# Mutating a nanobody against a VapC toxin

The target is a VapC family toxin from a type II toxin-antitoxin system in Gracilimonas, and the sequence used here may cover just one domain of the protein.

Target sequence: MTGDLKVIDASLALKWAVNEEHSEEALSLLDELDVFICPEVFYLEIDAVLTKRVRIRELEAQEAKEIKNNFRALPCKLISHSQIDEIAFDLSTSFNISYFDALYLSTALKFNTVVQTADVRFFNALQNTEYKNHIEKLQGV

The site is mostly helical. One side runs from the target's K15 to D31 and includes a short loop at V18 and N19, while the other runs from about L59 to P75. Together they mix hydrophobic residues such as W16, L27, L30 and L74 with acidic ones such as E24, D31, E63 and E66.

The binder is a 114-residue nanobody, a single antibody domain with three binding loops, CDR1 to CDR3. Residues are numbered sequentially along each chain, without an antibody numbering scheme.

Starting nanobody: QVQLVETGGGLVQPGGSLRLSCTASGFTLPIFAMTWYRQAPGKQRELVAVIYVVRGSTNYTDSVRGRFTISRDNTKNMVYLQMNSLKPEDTAVYYCNVNRSSSWGQGTQVTVSS

Modelled complex:
């Protein structure tokens, strides 16, 4: 139960709810998780994607609300922004990663674990850094 | 506690049809996707079809595309597999699953034979 907790970013988690490339691999990962860790930006990013998909008519508003509620029912250990913001700022100003990506990496550093991501650019940005062992790419990506 | 109950299997001639049903209960996580798998004797369990709960999009393994249809009823916890134009190679135990989890029911036997 208290094994390795993983940080899940929004790029991976959205594949649970929307049928897209590598959704099958993402769902398999969900089965392996008892609980996962996420910074507050996780829910912001998910909601931003869902609301955009409604605006561009890829989802109905009711469908998007159902997906939003499903994400809120997941067993996530939510990490407050204030616990990670200074580390994330330093990472994003020192490496070529976005501040949002740095928030996930900072969470993984704080808990001595890894970010599970479907974002190949984020994964690749860390491979020649001291943080390469703190990020993992979704299987098949 | 998680329970998966598959029904609707049986013996059918080649070219025939069957409709499988599955009831899922006891899940504590939200259900994102429901799937059908099958396992023939001596083979690994393989994916057959998946349906995503919101919006209802579907995917199928190539060998059943156009012959099998996965669907849900108005309840979120039941899934069906309509199997048409059955072939001997469709003979297997069929299992439903939720979120591609490690929880399994007993399955339902489908046998396609002359």
């Amino acid at each position: 139960m208290t094994g390795d907790l993983k940080v899940i970013d929004a790029s991976l988690a959205l594949k649970w709810a929307v049928n897209e490339e590598h959704s099958e691999e993402a769902l398999s990962l969900l089965d392996e998780l008892d609980v996962f860790i996420c910074p507050e930006v996780f829910y912001l990013e998910i909601d931003a994607v869902l609301t955009k998909r409604v605006r561009i008519r890829e989802l109905e508003a009711q469908e998007a609300k159902e997906i939003k509620n499903n994400f809120r029912a997941l067993p996530c250990k939510l990490i407050s922004h204030s616990q990670i913001d200074e580390i994330a700022f330093d990472l994003s100003t020192s490496f070529n990663i976005s501040y949002f990506d740095a928030l996930y990496l900072s969470t993984a550093l704080k808990f001595n674990t890894v970010v599970q991501t479907a974002d190949v650019r984020f994964f690749n940005a860390l491979q020649n850094t001291e943080y390469k062992n703190h990020i993992e790419k979704l299987q098949g990506v | 506690q998680v329970q998966l109950v598959e029904t609707g299997g049986g013996l059918v001639q080649p070219g025939g049809s069957l409709r499988l049903s599955c009831t899922a209960s006891g899940f504590t996580l939200p259900i994102f996707a429901m799937t059908w798998y099958r396992q023939a004797p001596g083979k690994q369990r393989e994916l057959v079809a998946v349906i995503y709960v919101v919006r209802g999009s579907t995917n199928y393994t190539d060998s059943v595309r156009g012959r099998f249809t996965i669907s849900r009823d108005n309840t979120k916890n039941m899934v069906y597999l309509q199997m048409n134009s059955l072939k001997p190679e469709d003979t297997a135990v069929y299992y439903c699953n939720v979120n591609r989890s490690s929880s399994w029911g007993q399955g339902t036997q489908v046998t396609v034979s002359s």

Every structure and outcome below is a prediction, with no laboratory measurement of affinity behind it. In each round, a script applies one or more mutations to the current lead, meaning the best design so far, and the variant is compared with that lead.

1. What does T58S do in CDR2? The modelled interaction gets weaker. The binder's T58 only grazes the target's N19, and serine, which keeps the hydroxyl but lacks the methyl group, does the same. The binder's Y52 even picks up a contact with the target's V18. These contacts do not explain the decline, and the starting design remains the current lead.

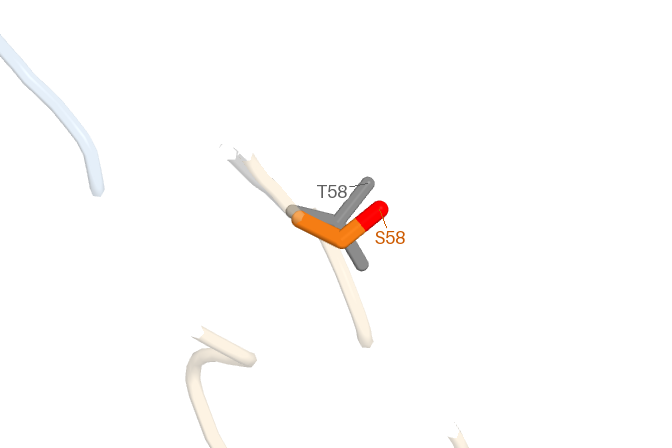
T58S, with no target residue near enough to draw, in the colours used for all close-ups: old side chain gray, new one orange, target residues blue. The close-ups each come from a single predicted structure, whose polar contacts are dashed; some don't hold up in repeat predictions, and the text doesn't count them.

2. How does P30H fare in CDR1? It is expected to hurt badly. The binder's P30 rests against the target's N70, A73 and L74, but with histidine there the nanobody can no longer be placed reliably. Proline is compact and restricts the backbone, so a larger, more polar ring may both crowd this helical surface and loosen the loop. The current lead keeps P30.

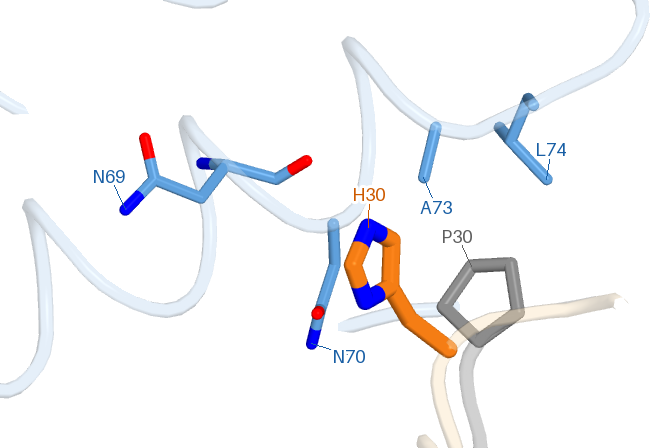
P30H laid onto the earlier design's pose, beside the target's N69, N70, A73 and L74.

3. What happens with P30I+R100Y+S101D, spanning CDR1 and CDR3? The modelled interaction gets much weaker, and no dependable pose emerges. In the current lead, P30 meets the target's N70, A73 and L74, R100 lies along the target's L27 and forms a salt bridge with E24, and S101 brushes the target's D31. The variant removes the proline and the positive charge while putting an acid near D31. Any of these could be costly, but their effects cannot be separated, and none is kept.

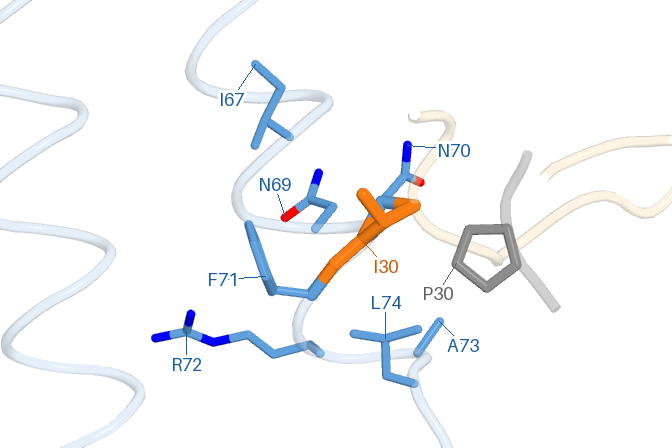
P30I, with the target's I67 and the stretch from N69 to L74.

4. Where does F32I in CDR1 take the design? This mutation is expected to hurt a great deal. The binder's F32 nestles among the target's W16, A17, L30, N70 and L74, touching both sides of the site. With isoleucine, the position of the nanobody becomes uncertain. Isoleucine is also hydrophobic, but it is shorter and branches near the backbone, so it probably cannot fill the space as a flat ring does. F32 stays.

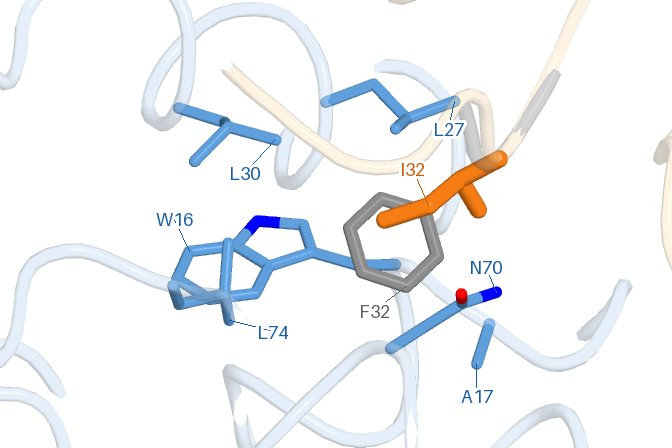
F32I superimposed on the earlier design's pose, among the target's W16, A17, L27, L30, N70 and L74.

5. What comes of R55Y in CDR2? The modelled interaction is essentially unchanged. The binder's R55 hydrogen-bonds to the backbone of the target's E58 and leans on L59, and tyrosine reproduces both contacts. A neutral side chain doing the same job suggests that the positive charge adds little here. With nothing gained, the current lead stands.

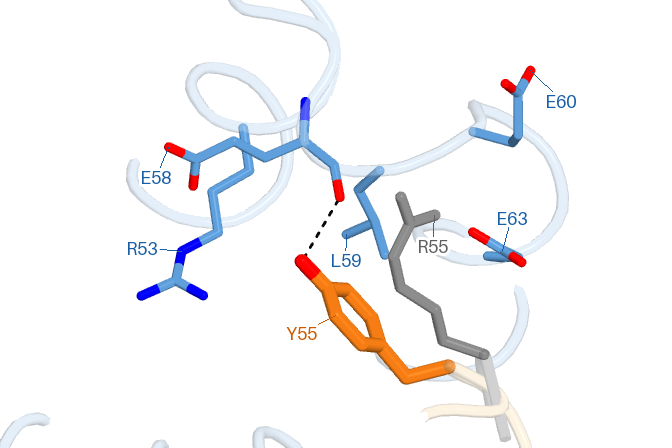
R55Y near the target's R53, E58, L59, E60 and E63.

6. What is the effect of R100E in CDR3? The modelled interaction weakens sharply. Arginine touches the target's L27 and pairs with E24, whereas the glutamate variant finds no trustworthy placement. Repulsion is a reasonable inference, because the mutation puts a negative charge next to the target's E24. That would argue against an acid here without showing that a base is required. The mutation is dropped.

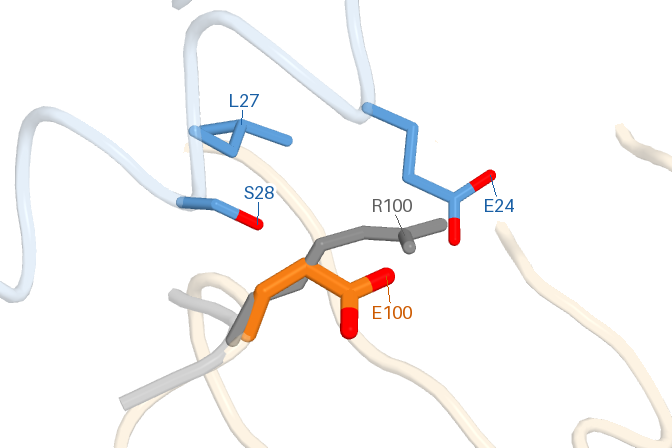
R100E beside the target's E24, L27 and S28.

7. How about P30N+R100N+S101N? The trio is expected to hurt severely. The current lead's contacts from P30 to the target's N70, A73 and L74, from R100 to E24 and L27, and faintly from S101 to D31 give way to a complex too uncertain to read. Every variant lacking P30 has now fared poorly, although only P30H tests that position alone. All three mutations are discarded.

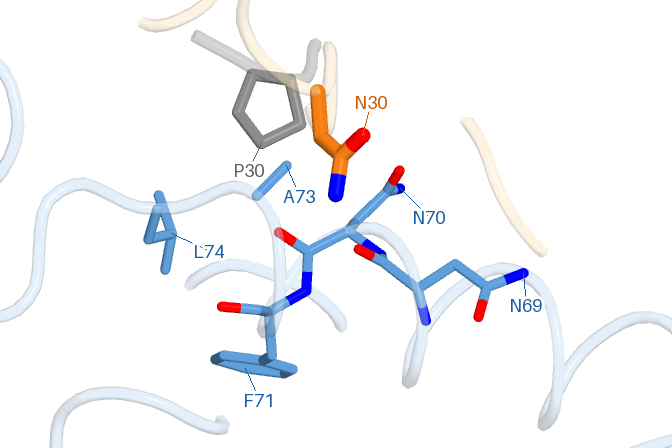
P30N placed on the earlier design's pose, with the target's N69, N70, F71, A73 and L74.

8. What does R55D bring to CDR2? The modelled interaction gets stronger. Aspartate gives up arginine's contacts with the target's E58 and L59 and only skims E63. Elsewhere, the binder's Y52 trades the target's L27 for V18, and the binder's N99 moves against L27. Charge offers no easy explanation, since the new acid sits near several target glutamates. Arginine and tyrosine are both large, so perhaps a short side chain lets the loops settle differently. The R55D variant becomes the current lead.

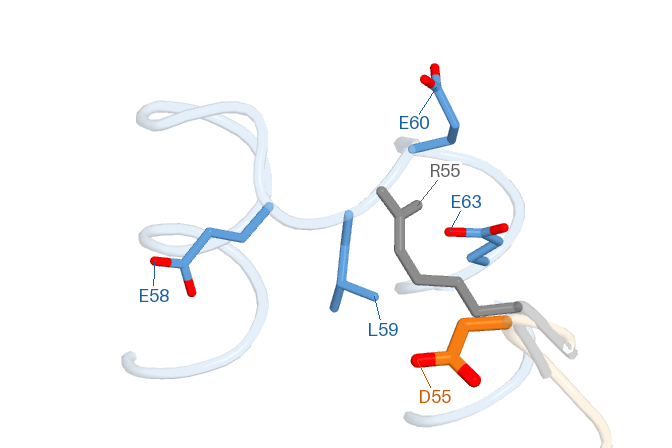
R55D with the target's E58, L59, E60 and E63.

9. What follows from L29Y+S101T+S102G in CDR1 and CDR3? This combination is expected to hurt. In the current lead, L29 touches the target's L30 and P75, S101 sits against D31, and S102 hydrogen-bonds to D31. In the variant the pose shifts: Y29 just reaches the target's A73, while T101 and G102 make only glancing contact with D31 and L33. The binder's F32, A33 and T35 gain contacts with the target's F71, L27 and D31, respectively, but P30 loses L74, F32 loses L27 and Y52 loses S23. The losses apparently outweigh the gains, though no single mutation can be blamed. The current lead is retained.

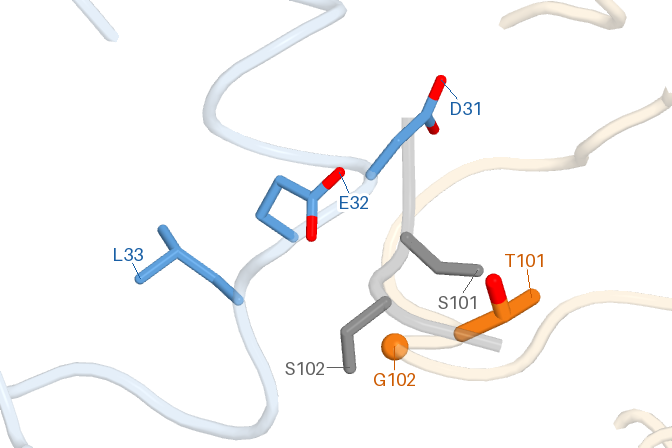
S102G and S101T, with the old binder laid onto the new pose, near the target's D31, E32 and L33.

10. How does R100H play out in CDR3? The modelled interaction strengthens. In the current lead, R100 still touches the target's E24 and L27 but no longer makes its salt bridge. Histidine keeps those contacts and adds a hydrogen bond from its backbone to the target's S28. A shorter, mostly neutral side chain may let the loop lie closer to the helix while avoiding the repulsion suspected for glutamate. R100H joins R55D in the current lead.

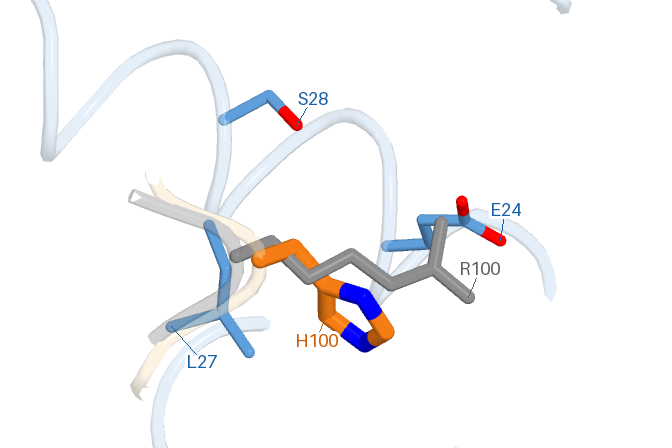
R100H alongside the target's E24, L27 and S28.

11. What does F32I do on this updated background? It is expected to hurt heavily, as in round 4. The binder's F32 now reaches the target's L27 as well as W16, A17, L30, N70 and L74, and isoleucine again leaves the binding pose unresolved. The same result on two backgrounds supports the idea that this pocket needs more than a hydrophobic side chain of any shape. Phenylalanine is kept.

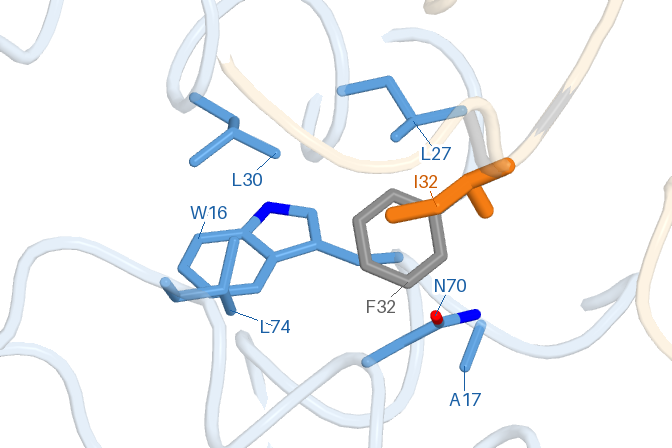
F32I overlaid on the earlier design's pose, with the target's W16, A17, L27, L30, N70 and L74.

12. And what about F32W? The modelled interaction gets weaker, though less drastically than with isoleucine. Tryptophan retains the target's W16, A17, L27 and N70 and gains F71, but loses L30 and L74. The binder's S57 also comes to rest against the target's N19. An aromatic ring seems enough to preserve a pose, but the larger one apparently sits less well against the leucines. The current lead holds on to F32.

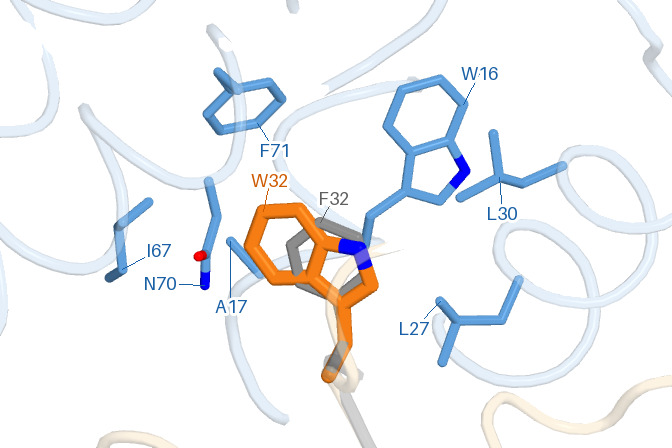
F32W surrounded by the target's W16, A17, L27, L30, I67, N70 and F71.

13. What is the result of Y52N in CDR2? A large drop in binding is predicted. The binder's Y52 covers the target's V18, N19 and S23, where a loop leads into a helix, and the asparagine variant cannot be positioned with any certainty. Asparagine can make hydrogen bonds but offers far less surface, which suggests that the broad ring is what matters here. The mutation is not carried forward.

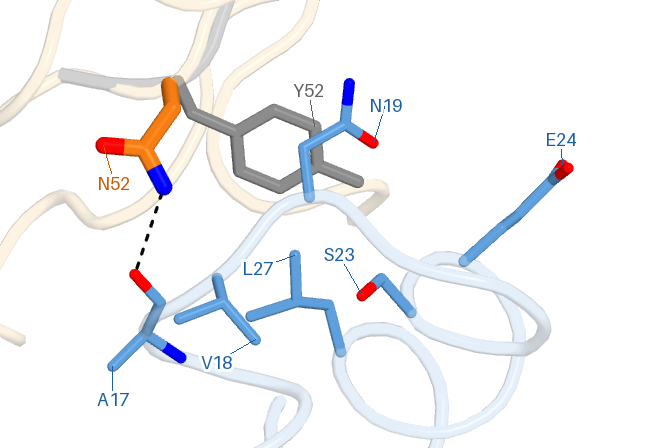
Y52N facing the target's A17, V18, N19, S23, E24 and L27.

14. How does Y52W compare? It is expected to help. Tryptophan meets the same target residues as tyrosine, V18, N19 and S23, so the gain is not explained by new partners. Its wider ring may cover that surface more fully, which would also fit the poor showing of asparagine. Y52W enters the current lead alongside R55D and R100H.

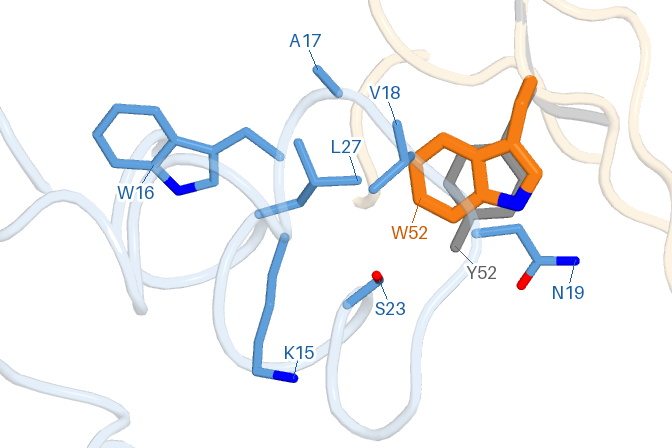
Y52W against the target's K15 to N19, S23 and L27.

15. What does V54P mean for CDR2? The modelled interaction becomes far weaker. The binder's V54 lies against the target's E63, E66 and I67, while proline keeps only I67. The hydrogen bond from the binder's N59 to the target's N19 disappears too. Proline restricts the backbone and lacks an amide hydrogen, so it may reshape the loop and disturb contacts beyond its own. Valine stays.

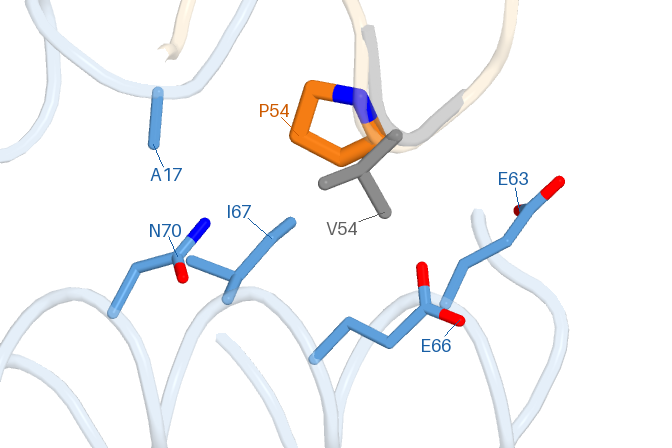
V54P near the target's A17, E63, E66, I67 and N70.

16. What happens when S57N+T58Y+H100P changes CDR2 and CDR3 together? The modelled interaction gets stronger. At the target's N19, N57 makes a close contact in place of serine's hydrogen bond, Y58 forms a backbone hydrogen bond where threonine hardly reached, and the binder's N59 loses its bond. P100 leaves histidine's partners, the target's E24 and L27, for L30. The binder's L47 and A33 now cover E24 and L27, F32 exchanges the target's L27 for F71, and P30 loses L74. The gain may come from this broad rearrangement and cannot be credited to any one mutation. All three are kept.

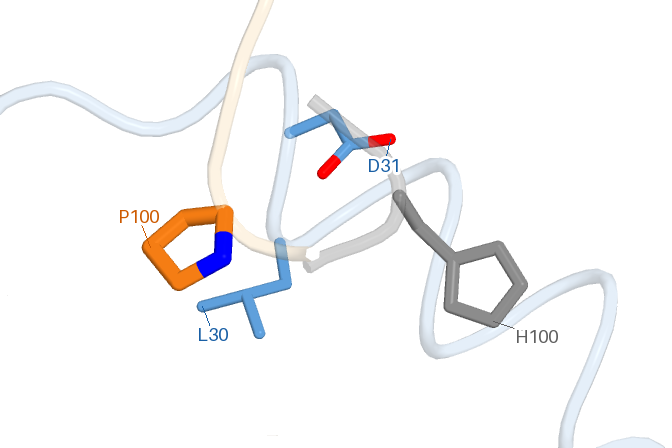
H100P, with the old binder laid onto the new pose, next to the target's L30 and D31.

The design from round 16 is the best overall. It differs from the start by Y52W+R55D+S57N+T58Y+R100P, and its modelled interaction is far stronger, with a confidently predicted interface.

Final nanobody: QVQLVETGGGLVQPGGSLRLSCTASGFTLPIFAMTWYRQAPGKQRELVAVIWVVDGNYNYTDSVRGRFTISRDNTKNMVYLQMNSLKPEDTAVYYCNVNPSSSWGQGTQVTVSS

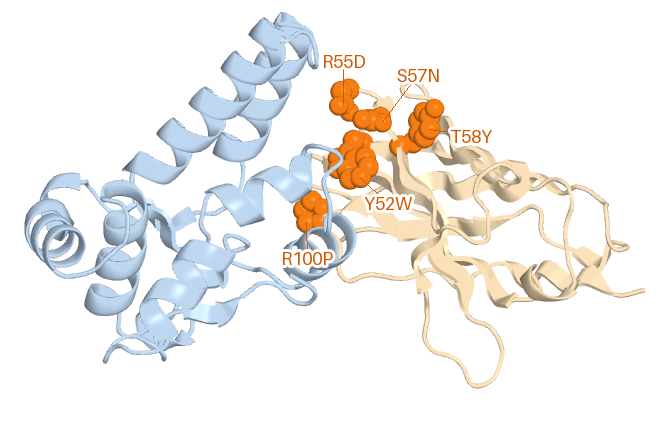
The whole final complex, with the target in pale blue, the binder in pale orange and the side chains that differ from the start as orange spheres.

So what does this target want from a binder? In CDR1, the predictions favor phenylalanine at position 32, seated among the target's W16, A17, L30, N70, F71 and L74, and proline at 30 against N70 and A73. The binder's L29 extends that patch to the target's P75.

In CDR2, they favor a large aromatic at 52. In the final model, tryptophan spans the target's A17 to N19, S23 and L27, and hydrogen-bonds to the backbone of W16. Valine suits 54, against the target's E63, E66 and I67, and a short aspartate suits 55, which ends up beside L59. The binder's N57 and Y58 engage the target's N19, although they are only tested together with P100.

In CDR3, a salt bridge from position 100 appears dispensable. The favored arrangement has proline there against the target's L30, with the binder's N97, N99 and the backbone of S101 hydrogen-bonding to the target's D31.

The predictions argue most strongly against replacing the binder's P30, losing the ring at 32 or 52, and placing proline at 54 or glutamate at 100. Tryptophan at 32 and serine in place of T58 are also expected to hurt, though less severely.